# A minibinder against UPF0125 protein DEO98_04195

A phenylalanine on a target loop lay against the first helix of an 82-residue minibinder, whose second helix crossed neighboring strands and loops. The target was UPF0125 protein DEO98_04195 from Legionellales, or possibly one domain of it. All complexes were modeled, and all binding outcomes were predicted rather than measured.

Target sequence: MHFVCALRNSMVKIEIAYVAQNQAYFYQILELPVNTTVEQALELSDIYCNFPETKTLTVGIFAKAVSRTQLLVTGDRIELYRPLTLNPKDRRKLLSKSSKKA

Starting binder: DELEDLREFIRELSKELGKKGSPEKKIFFEELSQLLFNGYIEEVYKLAKKMIKKYPSEFKKVYEKISKNPYLKEIYEKVLNQ

This is the structural model for those sequences.
């Protein structure tokens, strides 16, 4: 409670979430000054120490890739995307269906 | 734009499925986000339908919130029709 910023407009509250290949789950909530970037939040978190492979992964917010220099707003959920290992057959089926016209 | 509407749908889902202490929900949500990020739109709809069946109370809350937006309501109905 005493660590809550007295001026709520000067802080952002964000989440960082990542699921490793072995299903180890990383989740951290940070309250950071306004003008904090995605990159700065990741560096201030424990994610790089616990999951060093995340240093090279694409980052995003709600399934949209973002620049690591993007400024955070309250409610942002930083996600790190592992490469997907879908079967090639299933990927071809999915792409074919998504190209169909109604 | 369907892609942007899906991203906003996912944003609303994260508010209900991203609650603390629920790693199973977070694993499903992360998979959904990865599929959409990679452009597998059909699989996004299929997985979202499976998630509705697993988390009916949470999705009911999401529907109540998004049904005020006709574009997001249309997305939800497409999920139901998978």
């Amino acid at each position: 409670m005493h660590f809550v910023c007295a001026l709520r407009n000067s802080m952002v509250k964000i989440e960082i979430a990542y699921v490793a290949q072995n299903q180890a789950y990383f989740y951290q909530i940070l309250e950071l000054p306004v003008n904090t970037t995605v990159e700065q939040a990741l560096e201030l978190s424990d994610i790089y120490c616990n999951f060093p492979e995340t240093k090279t992964l694409t980052v995003g917010i709600f399934a949209k890739a973002v620049s690591r220099t993007q400024l955070l707003v309250t409610g942002d959920r930083i996600e790190l995307y592992r490469p997907l290992t879908l079967n090639p057959k299933d990927r071809r089926k999915l792409l074919s269906k998504s190209s169909k016209k109604a | 734009d369907e892609l942007e509407d899906l991203r906003e749908f996912i944003r609303e889902l994260s508010k209900e499925l991203g609650k603390k202490g629920s790693p199973e929900k977070k694993i499903f949500f992360e998979e959904l986000s990865q599929l959409l990020f990679n452009g597998y739109i059909e699989e996004v709809y299929k997985l979202a339908k499976k998630m509705i069946k697993k988390y009916p109370s949470e999705f009911k809350k999401v529907y109540e919130k998004i049904s005020k937006n006709p574009y997001l309501k249309e997305i939800y109905e497409k999920v139901l029709n998978q």

## 1. S33K

Binder Ser33, in the second helix, sat against target Ala63. All told, the S33K variant was predicted to bind far more weakly. No reliable pose emerged, suggesting that lysine was too long for this spot.

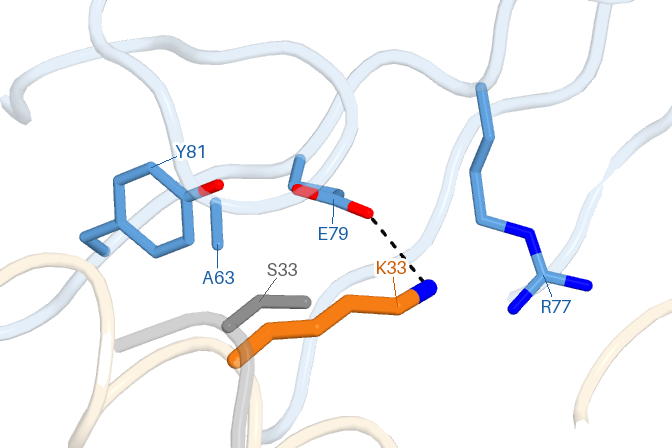
S33K near target Ala63, Arg77 and Glu79, with the old side chain gray, the new orange and target residues blue. Here and below, any dashes link polar atoms that lie close in one sampled model; the discussion ignores those that don't recur across predictions.

## 2. F29Y/E30D/F37Y

In the second helix, Phe29 touched target Arg77, Glu30 touched target Val19, and Phe37 met target Thr58, Ala65 and Tyr81. With F29Y/E30D/F37Y in place, predicted binding was about the same, and the starting design stayed. Tyr29 hydrogen-bonded to target Glu79, and Tyr37 added target Ala63. Asp30 bonded to target Tyr25 and Arg77, but its like charge near Glu79 may have offset the gains.

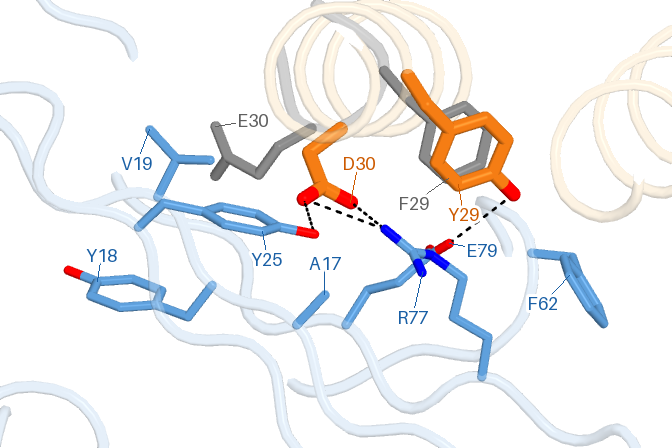
E30D and F29Y near target Val19, Tyr25, Arg77 and Glu79.

## 3. F37R

This substitution replaced the binder ring lying against target Thr58, Ala65 and Tyr81. Probably, F37R left the binder holding far less tightly, according to the prediction. The complex could not be placed with confidence; a charged side chain likely suited this largely nonpolar patch poorly.

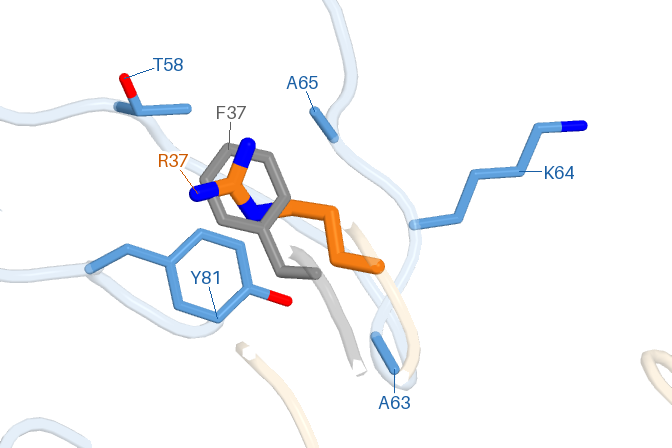
F37R near target Thr58, Ala65 and Tyr81.

## 4. R7M

Arg7, in the first helix, lay along target Lys64. Overall, the R7M variant was predicted to bind more weakly. Its pose was uncertain, so contacts could not explain why removing a positive charge beside lysine failed to help.

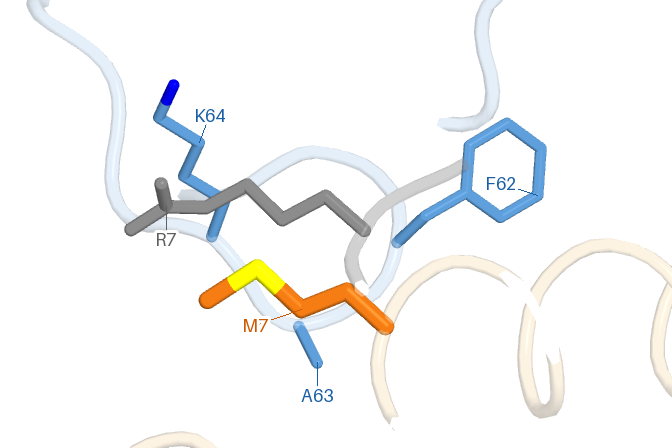
R7M near target Phe62, Ala63 and Lys64.

## 5. R11Y/G18N/F37I

Binder Arg11 touched target Phe62, the loop residue Gly18 had no lasting contact, and Phe37 covered the patch around target Tyr81. With R11Y/G18N/F37I, modeled binding was weaker than for the best design so far. No dependable pose resulted. Losing the ring at 37 was one possible cause among the three changes.

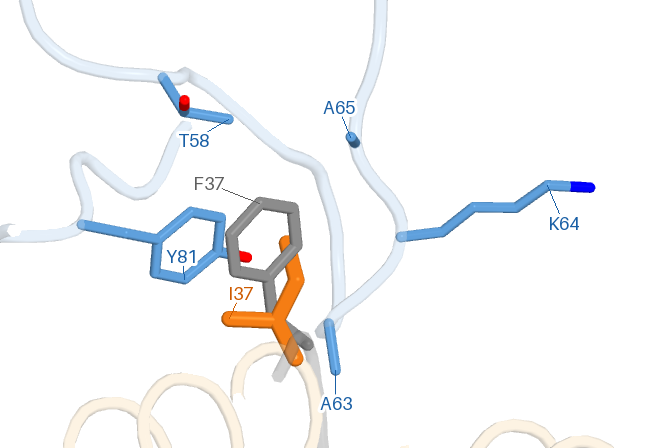
F37I near target Thr58, Ala65 and Tyr81.

## 6. I10L/R11V/Y40W

Binder Ile10 grazed target Phe62 and Ala63, Arg11 touched Phe62, and the loop residue Tyr40 met target Leu84 and Leu86. I10L/R11V/Y40W was expected to leave binding about as tight, and was not kept. Leu10 and Val11 both rested on target Phe62, while Trp40 moved to target Pro88, apparently trading one nonpolar contact for another.

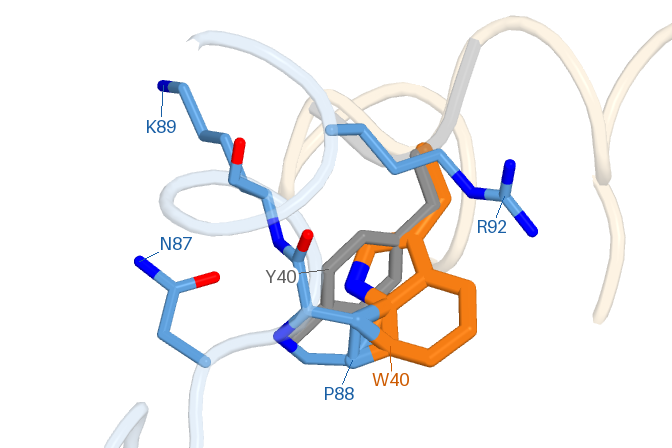
Y40W near target Pro88, with the old binder laid onto the new pose.

## 7. R7M/S14L/K26Q

Binder Arg7 touched target Lys64, Ser14 touched target Phe62, and Lys26 lay across target Tyr25 and Tyr27. All told, the R7M/S14L/K26Q variant was predicted to bind more weakly. The modeling settled on no clear pose. R7M had been unfavorable alone, so the other two substitutions could not be judged.

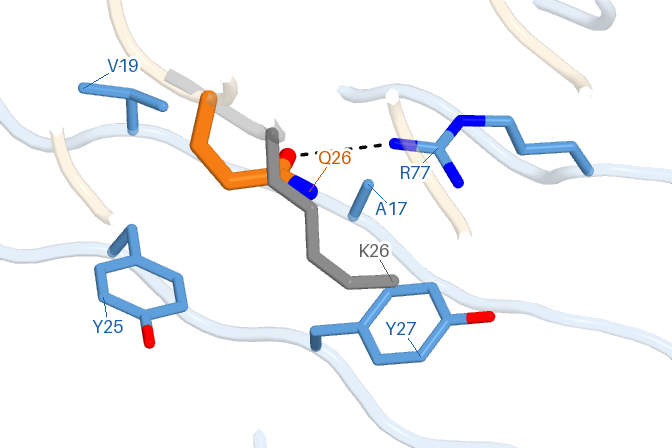
K26Q near target Tyr25 and Tyr27.

## 8. R7Y/F29L/Q34Y

Binder Arg7 met target Lys64, Phe29 met target Arg77, and Gln34 touched target Tyr81 and Leu84. With R7Y/F29L/Q34Y in place, predicted binding was far stronger, and this candidate became the best design so far.

Tyr7 contacted target Ala63 and Lys64, and Leu29 made a backbone hydrogen bond to target Arg77. Tyr34 lay against target Tyr81 and Arg82 and hydrogen-bonded to the backbone of Arg82 and Pro83. Elsewhere, binder Glu31 formed a salt bridge with target Arg82, and Ser33 bonded to target Arg77 and Glu79. Tyrosine's pairing of a broad ring with a hydroxyl plausibly helped, though no substitution could be credited alone.

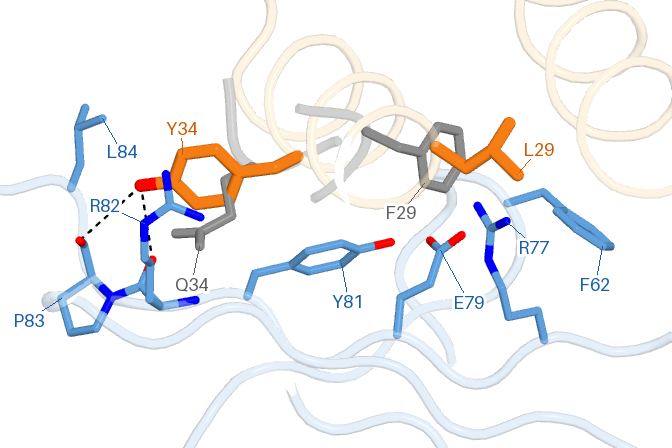
Q34Y and F29L near target Arg77, Tyr81, Arg82 and Pro83.

## 9. R11F/S14M/E30D

Binder Arg11 and Ser14 flanked target Phe62, with Ser14 also hydrogen-bonded to target Arg77. Glu30 touched target Ala17, Val19 and Glu79. Probably, R11F/S14M/E30D left binding far weaker, the prediction indicated. No trustworthy pose was found. Asp30 had been tolerated in candidate 2, which hinted at crowding around Phe62 or loss of the serine's bond.

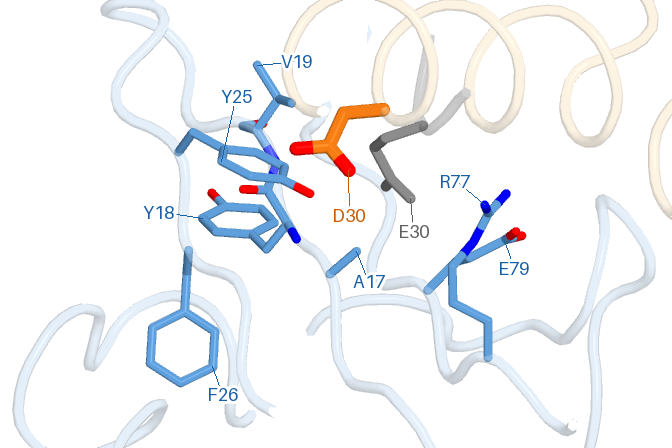
E30D near target Ala17, Val19 and Glu79, with the variant laid onto the earlier design's pose.

## 10. E30Y

Binder Glu30 lay over target Ala17 and Val19, close to the like charge of target Glu79. The E30Y variant was predicted to bind more strongly and was carried forward. Tyr30 covered target Ala17, Tyr18 and Val19 and hydrogen-bonded to the backbone of Leu80. It likely helped by removing repulsion while reaching a backbone partner.

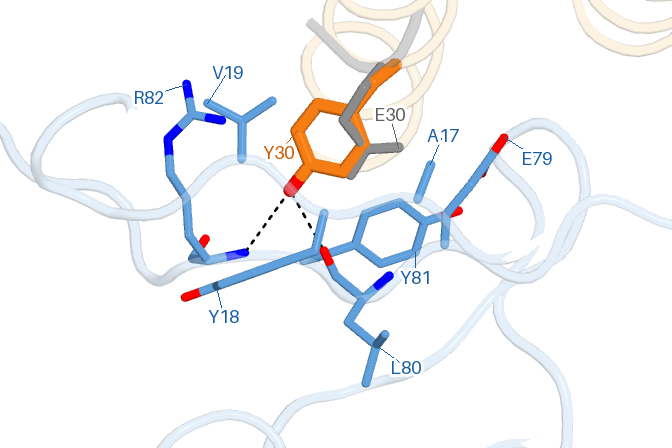
E30Y near target Ala17, Tyr18, Val19, Glu79 and Leu80.

## 11. S14N/L29Y/E42M

Binder Ser14 touched target Phe62 and, like the backbone of Leu29, bonded to target Arg77. Glu42, in the third helix, had no persistent contact. With S14N/L29Y/E42M, computed binding was weaker than for the best design so far. Asn14 and Tyr29 kept those interactions and Met42 brushed target Lys97, so the contacts left the decline unexplained.

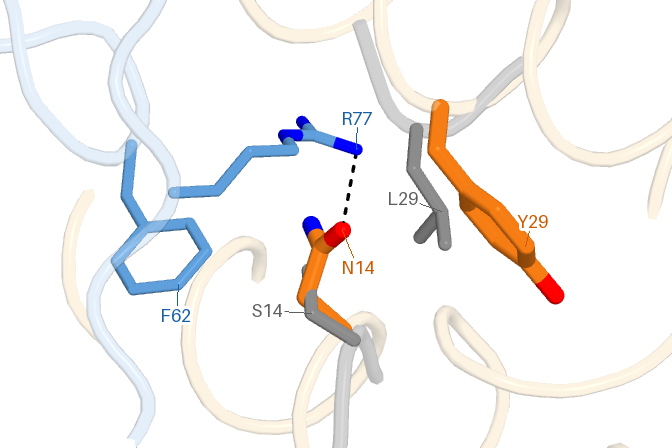
S14N and L29Y near target Phe62 and Arg77.

## 12. L36F

Leu36, in the second helix, rested on target Ala63. L36F was expected to leave the binder holding far less tightly. Phe36 still touched Ala63, but binder Glu4 lost its salt bridge to target Lys64, Tyr7 left Ala63, and Ile10 left target Phe62. The bulkier ring seemed to push the first helix off this loop.

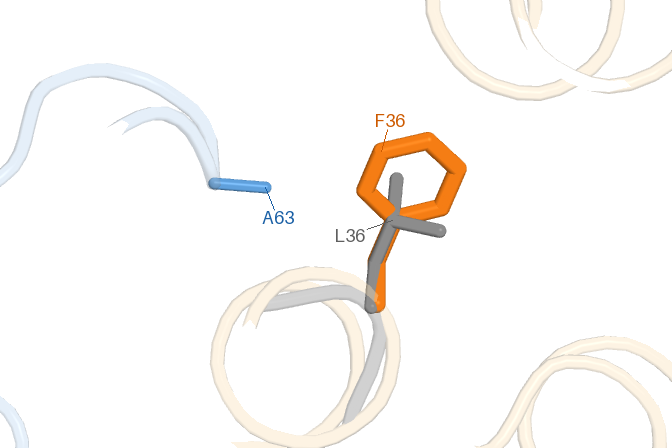
L36F beside target Ala63.

## 13. Y34E

Binder Tyr34 lay against target Tyr81 and Arg82, bonding to the backbone of Arg82 and Pro83. All told, the Y34E variant was predicted to bind more weakly. Glu34 formed a salt bridge with target Arg82, but binder Glu31 lost its own. The exchange evidently did not repay the lost packing and backbone bonds.

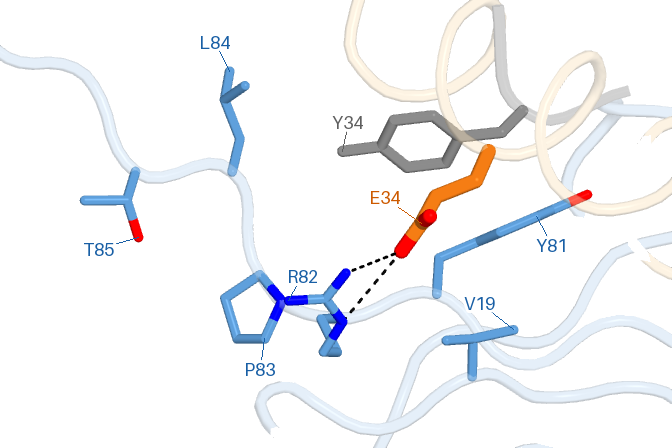
Y34E near target Tyr81, Arg82 and Pro83.

## 14. R11K

Binder Arg11 leaned on target Phe62. With R11K in place, predicted binding was about the same, and arginine stayed. Lys11 made the same contact, suggesting that the aliphatic stem mattered more than the particular charged tip.

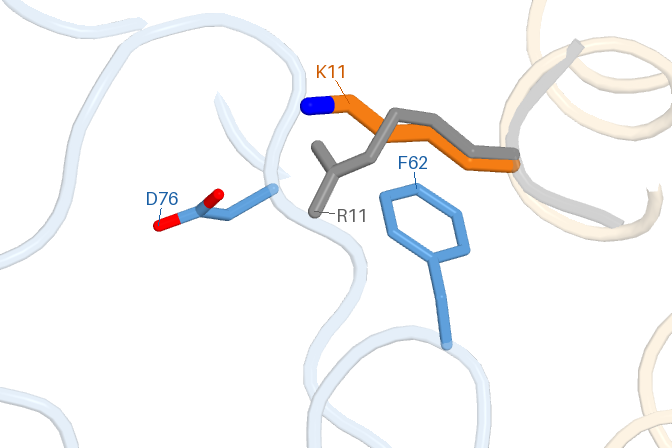
R11K near target Phe62 and Asp76.

## 15. E4R/Y34R/F37Y

Binder Glu4 paired with target Lys64, Tyr34 engaged target Tyr81 through Pro83, and Phe37 touched target Thr58 and Tyr81. Probably, E4R/Y34R/F37Y left modeled binding just as tight, and it was not adopted. Arg4 lost the salt bridge. Arg34 kept the packing and backbone bonds despite the like charge of target Arg82, and Tyr37 added target Ala63 and Ala65. Gains and losses may have canceled.

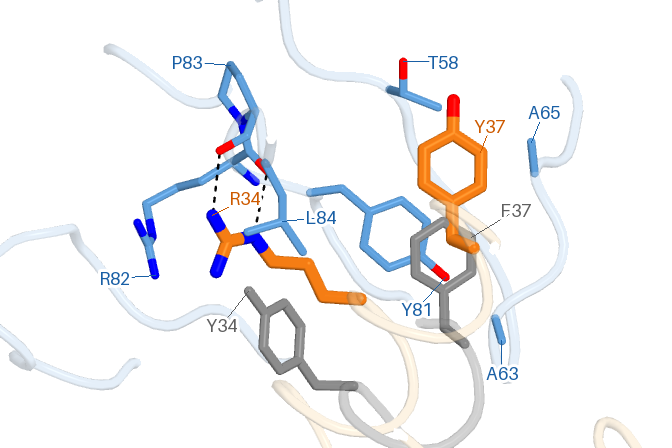
Y34R and F37Y near target Thr58, Ala65, Tyr81 and Arg82.

## 16. S14Q/S33W/F37I

Binder Ser14 bonded to target Arg77, Ser33 bonded to target Arg77 and Glu79 beside Ala63, and Phe37 touched target Thr58 and Tyr81. Overall, the S14Q/S33W/F37I variant was predicted to bind far more weakly. Its placement was unresolved. Bulk at 33 was a likely contributor, as with lysine, but was not isolated here.

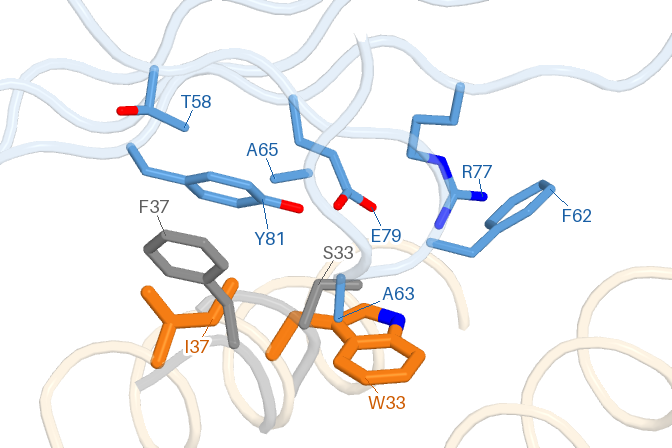
F37I and S33W near target Ala63, Arg77, Glu79 and Tyr81.

## 17. R11Q/I27V/Y40V

Binder Arg11 touched target Phe62, Ile27 touched target Val19 and Tyr25, and Tyr40 touched target Leu84. With R11Q/I27V/Y40V, computed binding was about level with the best design so far, which stayed. Gln11 retained Phe62, Val27 kept only Tyr25, and Val40 had no stable contact. The lost interactions appeared to be peripheral.

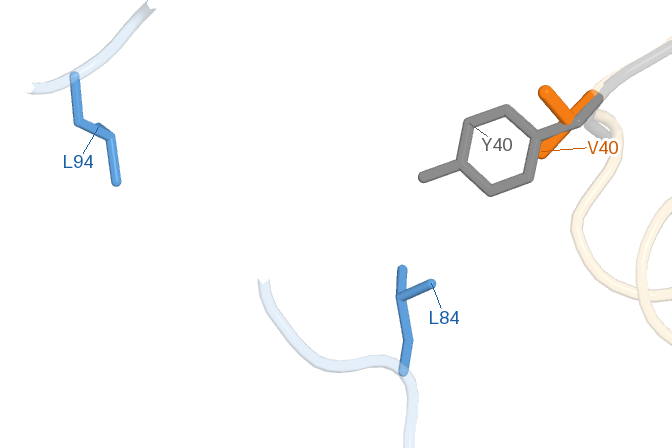
Y40V near target Leu84 and Leu94.

## 18. Y30Q/F37Y/Y40I

Binder Tyr30 covered target Ala17 through Val19 and bonded to Leu80, Phe37 met target Thr58 and Tyr81, and Tyr40 met target Leu84. Y30Q/F37Y/Y40I was expected to leave binding just as tight, and was not kept. Gln30 preserved the packing and backbone bond, Tyr37 added target Ala63, and Ile40 retained Leu84. A neutral hydrogen-bonding side chain at 30 thus seemed sufficient, at least in this combination.

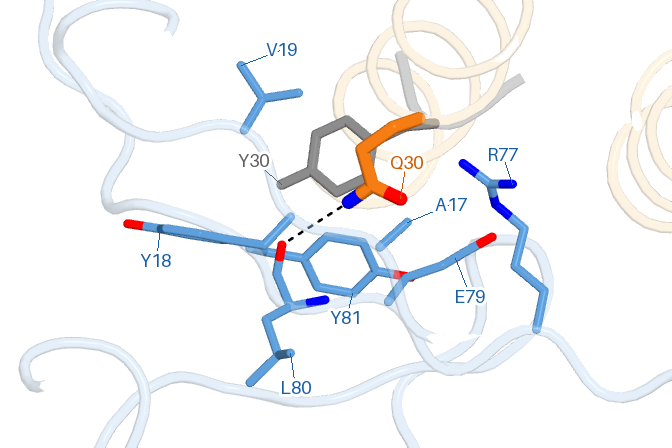
Y30Q near target Ala17, Tyr18, Val19 and Leu80.

## The final design and the target's preferences

The best design overall was candidate 10, carrying R7Y/F29L/E30Y/Q34Y. It was predicted to bind far more strongly than the start, with a confidently modeled interface.

Final binder: DELEDLYEFIRELSKELGKKGSPEKKIFLYELSYLLFNGYIEEVYKLAKKMIKKYPSEFKKVYEKISKNPYLKEIYEKVLNQ

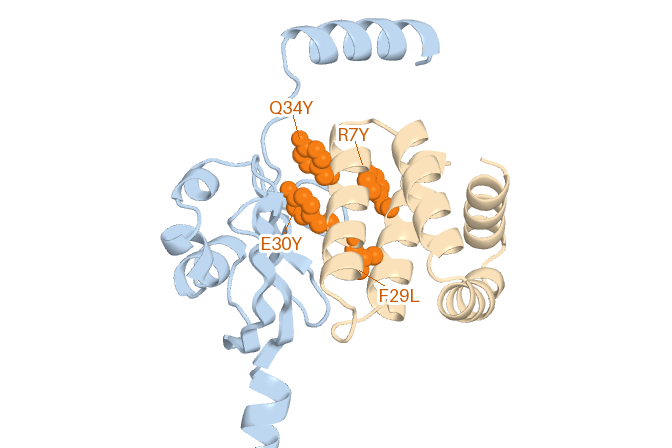
The whole final complex, with the target pale blue, the binder pale orange and side chains differing from the start as orange spheres.

The predictions favored an interface centered on the binder's second helix. Position 30 suited a neutral side chain that could cover target Ala17 through Val19 and bond to the Leu80 backbone. Position 34 suited one that could lie along target Tyr81 and reach the backbone of Arg82 and Pro83. Tyrosine served at both, while glutamine at 30 and arginine at 34 were tolerated in combinations.

They also favored a small serine at 33 beside target Arg77 and Glu79, leucine at 36 against target Ala63, and an aromatic ring at 37. Tyr7 and Leu29 belonged to the largest gain, though neither was tested alone, and Ser14 was replaced only in candidates that fared worse. Positions 11 and 40 accepted several side chains. The predictions argued against glutamate at 30 or 34, long or bulky residues at 33, phenylalanine at 36, arginine at 37 and methionine at 7.